Q: The target is a PIN domain nuclease from Lentisphaerota, possibly one domain of a larger protein: MIILDTDICIELLRGNKQIIKKRSETEEPIGISFITVGELYYGAAKSVKPEYNTMLVEKFLLTALIFGSSCDSMKRFGQMKAELEKEGLRLADADLLVASIVQSASGTLVTGNTKHFSRIKALPVVNWLR

The starting binder is an 80-residue miniprotein: MKELIEIIRASKNPTVKFERVAYLLLKLMQENPGEKYDIYDRLFDDLVEANRERLQEKLSDEEFLKFQDDILDEVERLES

The two are predicted to dock like this:
């Protein structure tokens, strides 16, 4: 299972040929966290064509599995946050929520921001933008 | 385009193939305002409905894979 971060979804919607090629080479279902769903709708709502871009987001979301939160993913969120703080490291709560959902699903996170997520132990991360 | 369609056509997993065909149609809608937009929009809606029928066991995986190939054939006709 691969789960796409928001930046990857935006690049797919923009028609980024490198990302499209990476997607076509991967024989796995695509997942998207509910955090990314919210971020995509926010971007559409604030865009110059909000009705059109909201419709594009709606259709795009039909192409993937949407992952919400669970007690297990929230337990992982709390553990990750506490562990990072003990190491003197900080990550935004949105990034920790995404990471905890991916880990709970036993998935691999696809993001252009591997530096952020490399701080989290036992989280497989792949960068399709390189 | 032709290389991407052949990659998608080779997929034997009905869910993964659905995701790829649906995305291809969405991209084609974004790139083609006007008459082709309406055609690709209808194909997208038909694909989503066929996948729903598959999940309800009203359509087999094999029938759905063939349906998806029929959509790819139509895309090739429209884009050639």
């Amino acid at each position: 299972m691969i789960i796409l971060d928001t930046d990857i979804c935006i690049e797919l919607l923009r028609g980024n040929k490198q990302i499209i090629k990476k997607r076509s080479e991967t024989e796995e279902p695509i997942g998207i966290s509910f955090i990314t769903v919210g971020e995509l709708y926010y971007g559409a709502a604030k865009s110059v064509k909000p009705e059109y871009n909201t419709m594009l987001v709606e259709k795009f979301l039909l192409t993937a599995l949407i992952f919400g939160s669970s007690c297990d993913s929230m337990k992982r969120f709390g553990q990750m946050k506490a562990e990072l703080e003990k190491e003197g490291l900080r990550l935004a709560d949105a990034d920790l929520l995404v990471a905890s959902i991916v880990q709970s699903a036993s998935g691999t996170l696809v993001t252009g921001n591997t530096k952020h997520f490399s701080r989290i132990k036992a989280l497989p991360v792949v960068n399709w933008l390189r | 385009m032709k290389e991407l369609i052949e990659i998608i056509r080779a997929s034997k997993n009905p869910t993964v193939k659905f995701e790829r065909v649906a995305y291809l149609l969405l991209k084609l809608m974004q790139e083609n305002p006007g008459e082709k937009y309406d055609i690709y929009d209808r194909l997208f809606d038909d694909l989503v409905e066929a996948n729903r029928e598959r999940l309800q066991e009203k359509l087999s995986d094999e029938e759905f894979l063939k349906f998806q190939d029929d959509i790819l054939d139509e895309v090739e006709r429209l884009e050639s």

How does it sit?

A: Its second helix lies across the target, from the loop around target Glu27 to the helix bearing target Lys59, with the first and third helices contributing at either side. All structures here are computed, and every verdict on binding comes from a prediction of the interface, not a measurement.

Q: The first round is p.Phe44Ala. This third-helix phenylalanine rests against target Lys59 and Leu62. What happens?

A: The mutation is predicted to be very harmful, and the variant cannot be placed reliably on the target. Alanine probably leaves a gap where the ring covered nonpolar surface.

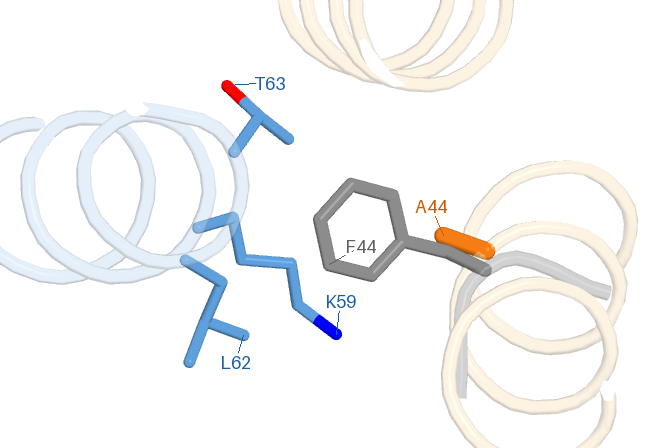
Binder p.Phe44Ala near target Lys59, Leu62 and Thr63, with the old side chain gray, the new one orange and target residues blue. Here and below, any dashes link polar atoms that lie close in one sampled model; some don't hold up in repeat predictions, and the text doesn't count them.

Q: Next come p.Val16Glu and p.Tyr23Met, in the second helix. Val16 touches target Glu27 and Pro29; Tyr23 touches target Leu12 and Ile20 and hydrogen-bonds to the Leu12 backbone.

A: The pair scores far below the starting design, with no dependable binding position. Glutamate may repel target Glu27, and methionine lacks tyrosine's hydroxyl; either could be responsible.

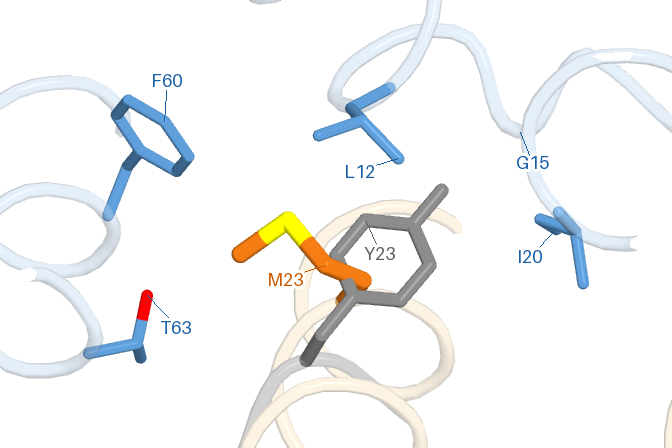
Binder p.Tyr23Met near target Leu12, Gly15, Ile20, Phe60 and Thr63.

Q: What about p.Ser11Asp? This loop serine hydrogen-bonds to target Glu27.

A: It is predicted to bind worse. Its placement is uncertain, but repulsion between neighboring carboxylates is a plausible cause.

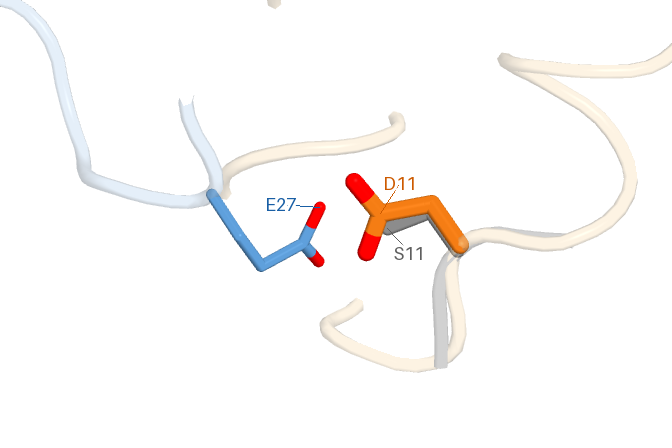
Binder p.Ser11Asp beside target Glu27, with the variant overlaid on the earlier design's pose.

Q: And p.Leu26Arg, where the second-helix leucine lies against target Lys59 and Phe60?

A: That is predicted to be severely damaging, and no trustworthy arrangement emerges. A positive charge probably suits neither the greasy patch nor the lysine beside it.

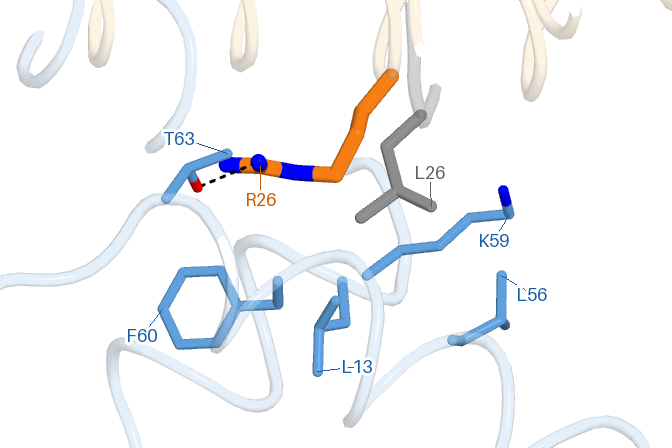
Binder p.Leu26Arg near target Leu13, Leu56, Lys59, Phe60 and Thr63.

Q: Now p.Ser11Asn with p.Glu19Gln. Ser11 bonds to target Glu27. Second-helix Glu19 forms a salt bridge with target Arg23, hydrogen-bonds to the target's Ile30 backbone and touches its Thr63.

A: This variant is predicted to bind far better and becomes the working design. Gln19 gives up the salt bridge but keeps its other contacts and nestles against target Pro29 and Ile30. Asn11 has no consistent partner, and binder Arg20 loses its salt bridge to target Glu27. A neutral amide may be easier to bury than a carboxylate, though neither mutation can be credited separately.

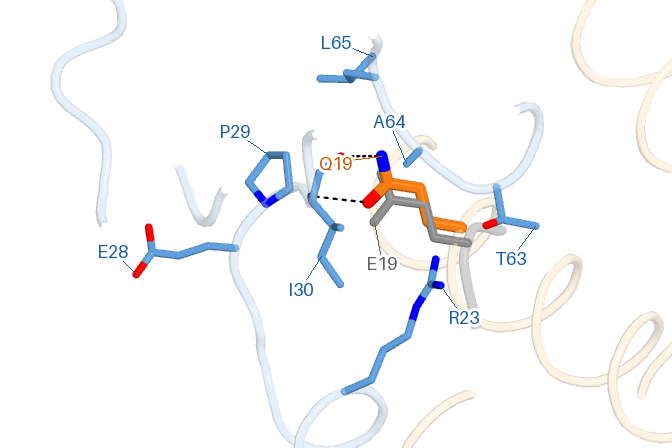
Binder p.Glu19Gln among target Arg23, Glu28, Pro29, Ile30, Thr63, Ala64 and Leu65.

Q: How does p.Phe18Tyr fare? This second-helix ring only grazes target Leu62.

A: It is predicted to be helpful and joins the working design. Tyr18 hydrogen-bonds to the backbone of target Leu62. Since the hydroxyl is the only addition, that bond is the likely reason.

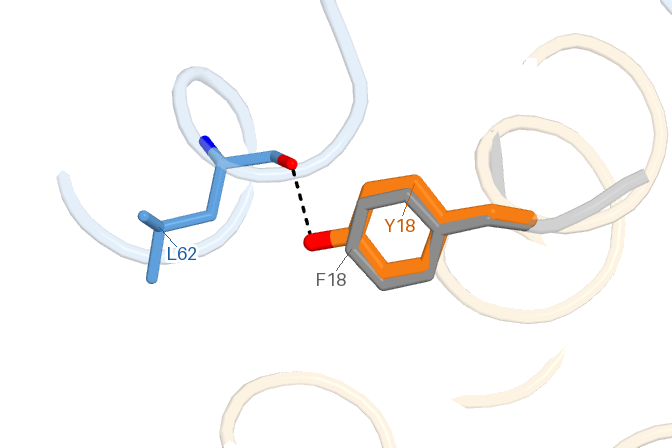
Binder p.Phe18Tyr beside target Leu62.

Q: Then p.Val48Thr, where the third-helix valine meets target Leu62?

A: It is predicted to be harmless but no improvement, so valine stays. The similarly shaped threonine keeps the contact, which probably explains the tolerance, although binder Arg20 stops leaning on target Ser24.

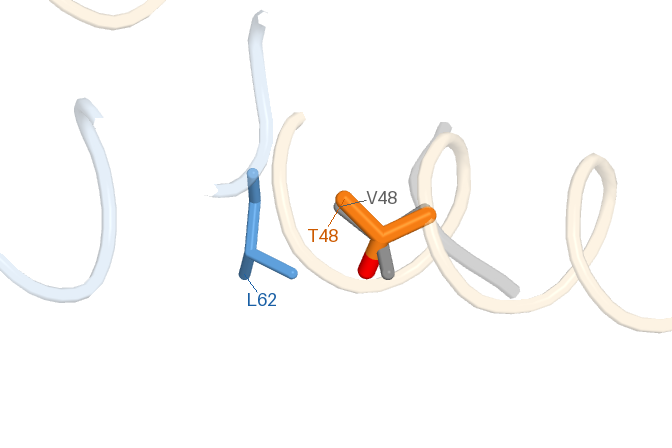
Binder p.Val48Thr beside target Leu62.

Q: Consider p.Tyr18Trp with p.Gln30Leu. Tyr18 bonds to the target's Leu62 backbone. Second-helix Gln30 bonds to the target's Leu13 backbone and touches its Leu56.

A: Together they score far below the working design. Trp18 only brushes target Leu62, while Leu30 retains just the contact with target Leu56. Losing both backbone hydrogen bonds probably matters, in unknown proportions.

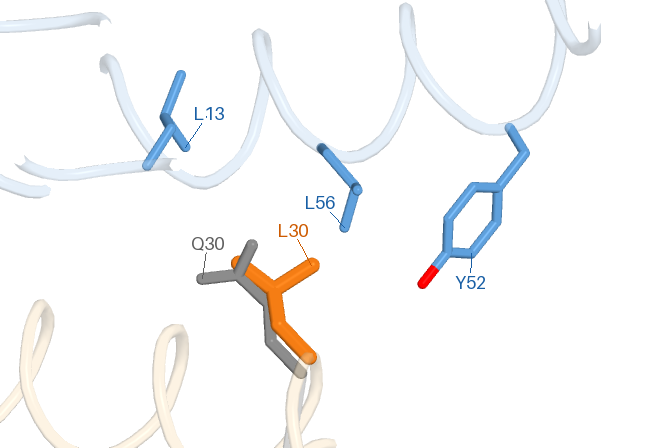
Binder p.Gln30Leu near target Leu13, Tyr52 and Leu56.

Q: What of p.Asn11Thr with p.Val16Ile? In the working design's current model, Asn11 does hydrogen-bond to target Glu27, and Val16 touches target Glu27, Glu28 and Pro29.

A: The combination is predicted to be advantageous, and both mutations are carried forward. Thr11 makes no lasting contact, while Ile16 sits against target Glu28 and Pro29. Binder Leu26 reaches target Leu56 and binder Lys27 bonds to the target's Leu12 backbone, though binder Arg20 loses some packing against target Ser24. The helix may be better seated, through either mutation or both.

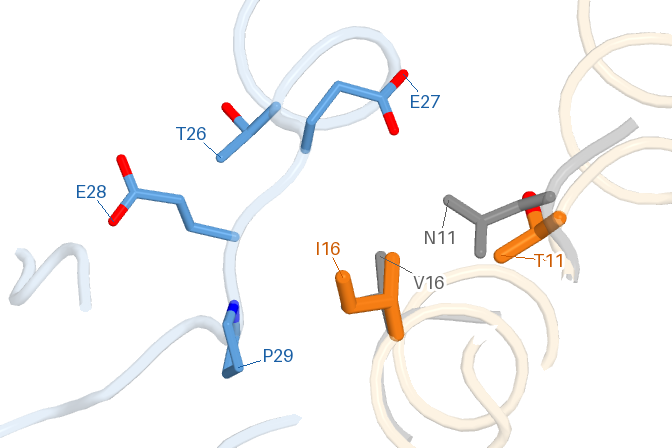
Binder p.Val16Ile and p.Asn11Thr near target Thr26, Glu27, Glu28 and Pro29.

Q: Next is p.Tyr23Val. The tyrosine now contacts target Leu12, Ile20, Arg23, Phe60 and Thr63, and still bonds to the Leu12 backbone.

A: Valine is predicted to bind worse. It reaches only target Arg23 and Thr63, and both position 23 and binder Lys27 lose their bonds to the target's Leu12 backbone. Despite some new packing elsewhere, it seems unable to replace a ring that both fills this site and donates a hydrogen bond.

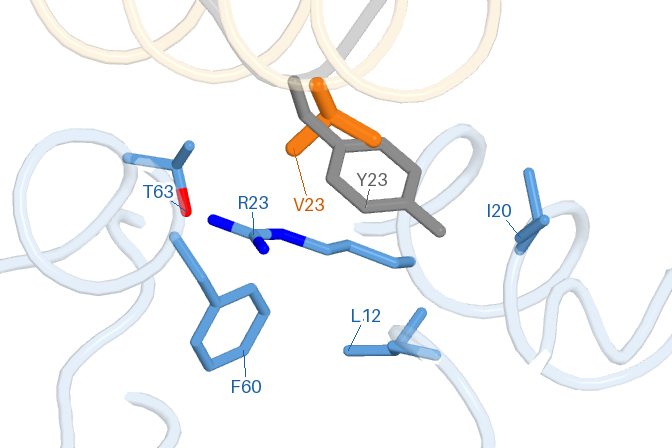
Binder p.Tyr23Val among target Leu12, Ile20, Arg23, Phe60 and Thr63.

Q: And p.Leu4Ile with p.Leu26Phe? First-helix Leu4 skims target Ser24, while Leu26 lies against target Leu56, Lys59 and Phe60.

A: The pair scores about level with the working design and is not kept. Ile4 has no regular contact, and Phe26 additionally reaches target Leu13. However, binder Lys27 and Gln30 lose their backbone bonds, and binder Asp45 its salt bridge to target Lys59. Gains and losses may cancel.

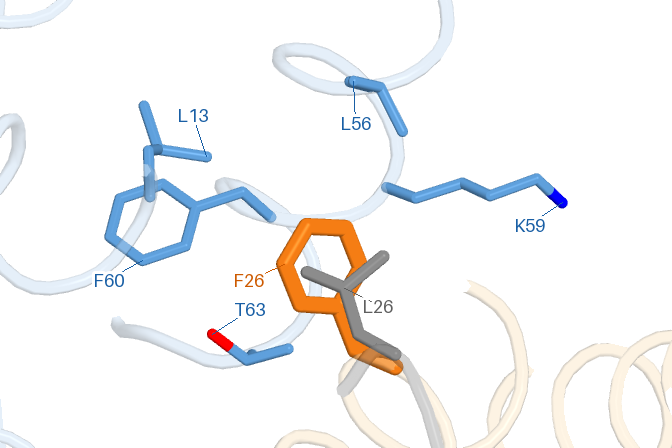
Binder p.Leu26Phe near target Leu13, Leu56, Lys59, Phe60 and Thr63.

Q: What if that leucine, with the same contacts, shrinks through p.Leu26Val?

A: This is predicted to be tolerated, without benefit, so leucine remains. Val26 touches only target Lys59; binder Phe44 loses target Thr63, and binder Asp45 its salt bridge. The contacts don't explain why this costs so little, but the variants here suggest that nonpolar character matters more than size.

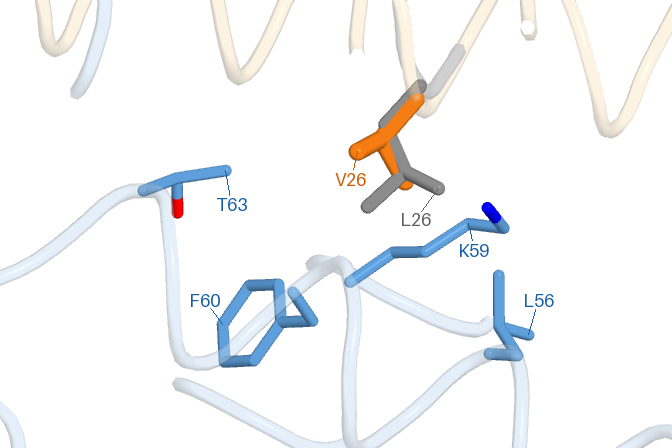
Binder p.Leu26Val near target Leu56, Lys59, Phe60 and Thr63.

Q: Now p.Arg20Lys. This second-helix arginine hydrogen-bonds to the backbone of target Ser24 and Thr26, and here again forms a salt bridge with target Glu27.

A: Predicted binding is essentially unchanged, and arginine stays. Lysine reproduces all those interactions, suggesting that a long, positively charged hydrogen-bond donor is what counts.

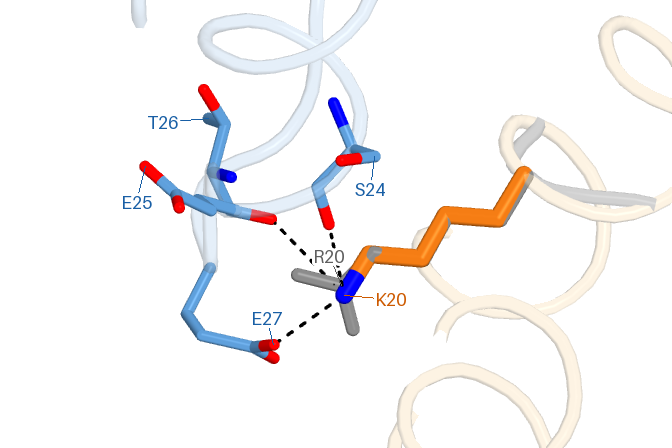
Binder p.Arg20Lys near target Ser24, Glu25, Thr26 and Glu27.

Q: How about p.Ile16Leu with p.Asp45Pro? Ile16 touches target Glu28 and Pro29, and third-helix Asp45 pairs with target Lys59.

A: They are predicted to be harmful together. Leu16 shifts to target Glu27 and Glu28, Pro45 has no stable contact, and binder Tyr18 loses its backbone bond, though some packing appears elsewhere. Proline may distort the helix, or leucine may fit less well. The missing salt bridge seems insufficient as an explanation, since other variants lose it harmlessly.

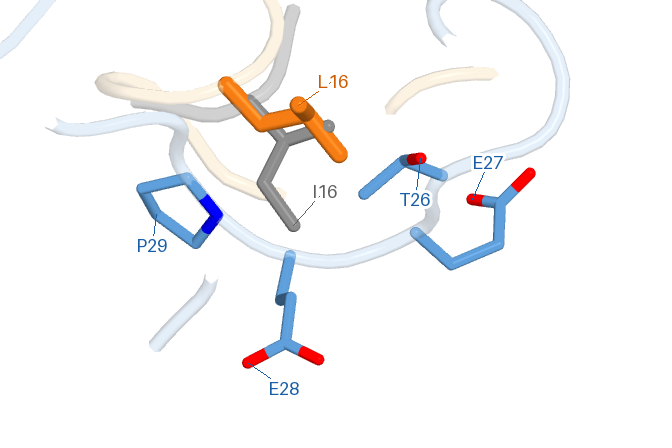
Binder p.Ile16Leu near target Thr26, Glu27, Glu28 and Pro29.

Q: Then p.Arg20Ala, replacing the arginine that engages target Ser24, Thr26 and Glu27?

A: Alanine is predicted to bind much worse. It makes only glancing contact with target Ile20, Arg23 and Ser24. Binder Ile16 leaves the target loop, binder Gln19 loses its backbone bond, and binder Leu4 meets target Lys17, Ile20 and Lys21. The binder appears to shift without arginine's polar anchor.

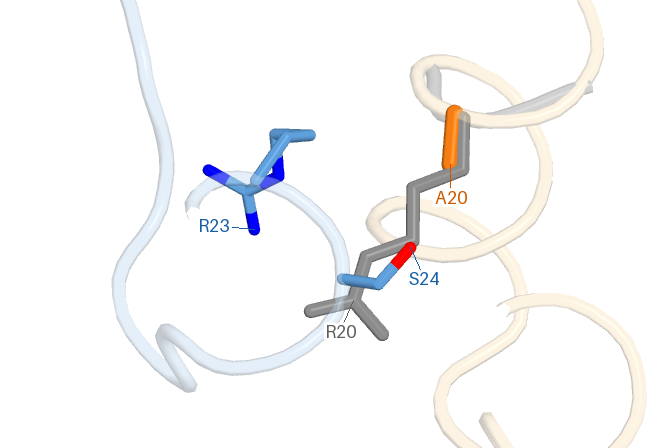
Binder p.Arg20Ala near target Arg23 and Ser24, with the old binder overlaid on the new pose.

Q: What about p.Tyr18Phe with p.Arg20Trp? Tyr18 bonds to the target's Leu62 backbone, and Arg20 holds target Ser24, Thr26 and Glu27.

A: This variant scores below the working design. Phe18 touches target Thr63, and Trp20 lies against target Ile20, Arg23 and Ser24, but neither keeps the polar interactions. Bulk apparently cannot replace them. Tyrosine has already outscored phenylalanine at 18, so tryptophan's own share is unclear.

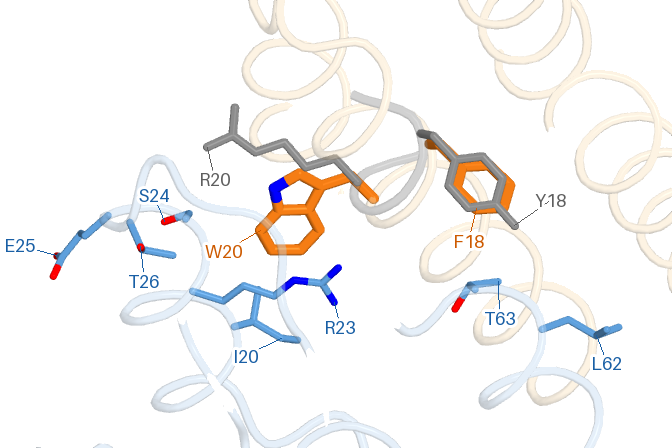
Binder p.Arg20Trp and p.Tyr18Phe near target Ile20, Arg23, Ser24, Glu25, Thr26, Leu62 and Thr63.

Q: Take p.Tyr23Ser with p.Phe44Ile. Tyr23 spans the site between target Leu12 and Thr63, while Phe44 covers target Lys59, Leu62 and Thr63.

A: The pair is predicted to be highly damaging. Ser23 offers only a hydrogen bond to target Arg23, and Ile44 touches only target Lys59. Losing both rings probably leaves too much surface uncovered, consistent with the earlier single mutations at these positions.

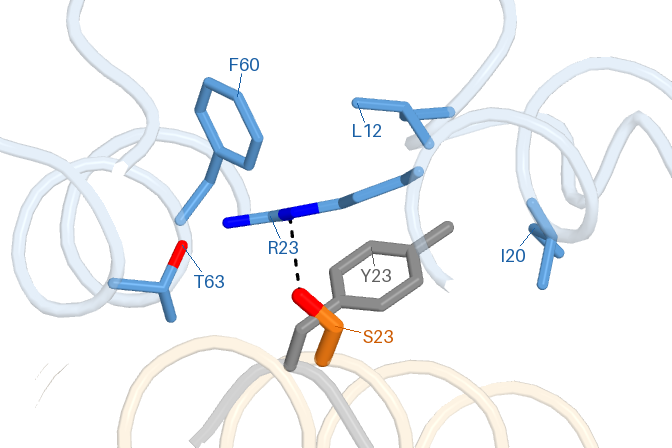
Binder p.Tyr23Ser among target Leu12, Ile20, Arg23, Phe60 and Thr63.

Q: And p.Asp41Met, where a third-helix aspartate forms a salt bridge with target Lys59?

A: It is predicted to be harmless, with no gain, and is not adopted. Methionine rests against the lysine instead. That packing may compensate, or the salt bridge may be dispensable with binder Asp45 nearby.

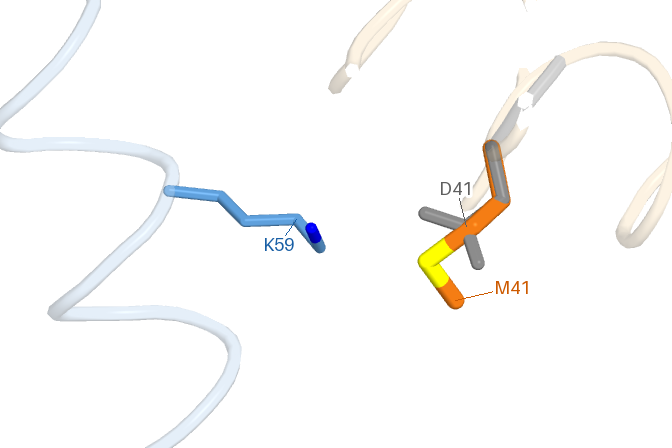
Binder p.Asp41Met beside target Lys59.

Q: What does p.Met29Trp do? This second-helix methionine touches target Lys59.

A: It scores about the same as the working design, so methionine stays. Trp29 spreads over target Tyr52, Met55, Leu56 and Lys59, while binder Asp45 loses its salt bridge. The broader contact brings no predicted advantage, and the reason is not evident.

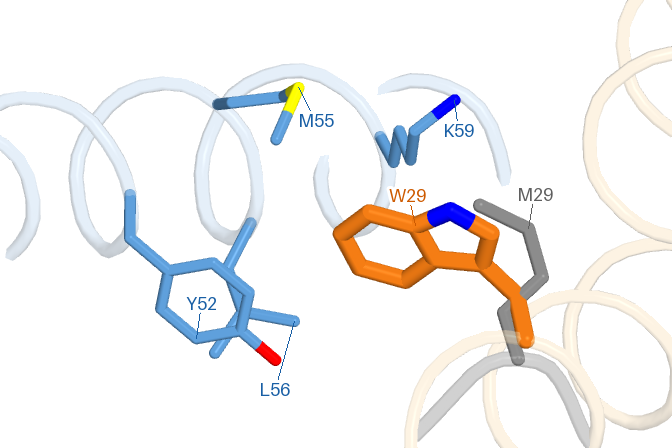
Binder p.Met29Trp near target Tyr52, Met55, Leu56 and Lys59.

Q: Which design is best overall?

A: The working design carrying p.Ser11Thr, p.Val16Ile, p.Phe18Tyr and p.Glu19Gln. It has a confidently modelled interface and is predicted to bind far better than the start: MKELIEIIRATKNPTIKYQRVAYLLLKLMQENPGEKYDIYDRLFDDLVEANRERLQEKLSDEEFLKFQDDILDEVERLES

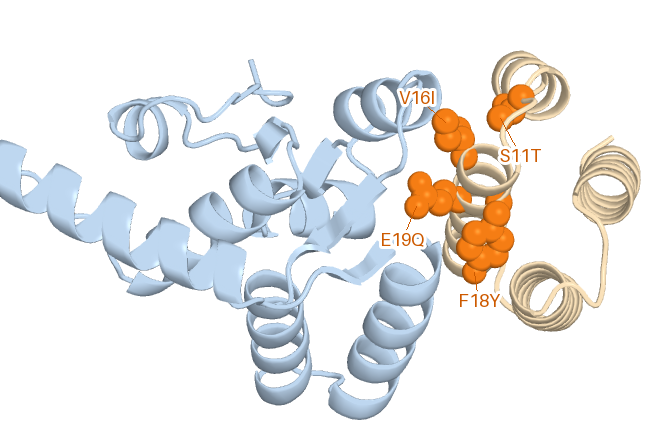
The whole final complex, with the target pale blue, the binder pale orange and side chains that differ from the start as orange spheres.

Q: What does this target want from a binder?

A: The predictions favor aromatic packing combined with hydrogen bonds to the target's backbone. Binder Tyr23 fills the site around target Leu12, Ile20 and Phe60, while binder Phe44 covers target Lys59, Leu62 and Thr63. Binder position 20 needs arginine or lysine for target Ser24, Thr26 and Glu27, position 18 favors tyrosine for the target's Leu62 backbone, and position 26 suits a nonpolar side chain of varying size.

Binder Gln19, Ile16 and Thr11 are favored only as parts of paired mutations, and the case for binder Gln30 also rests on a pair. Binder positions 29, 41 and 48 tolerate the replacements tried.

The predictions argue against shrinking the rings at binder positions 23 and 44, removing the charged donor at 20, putting arginine at 26 or placing an acid at 11. Less certainly, they discourage glutamate at 16 and proline at 45. Extra contacts alone do not ensure better predicted binding.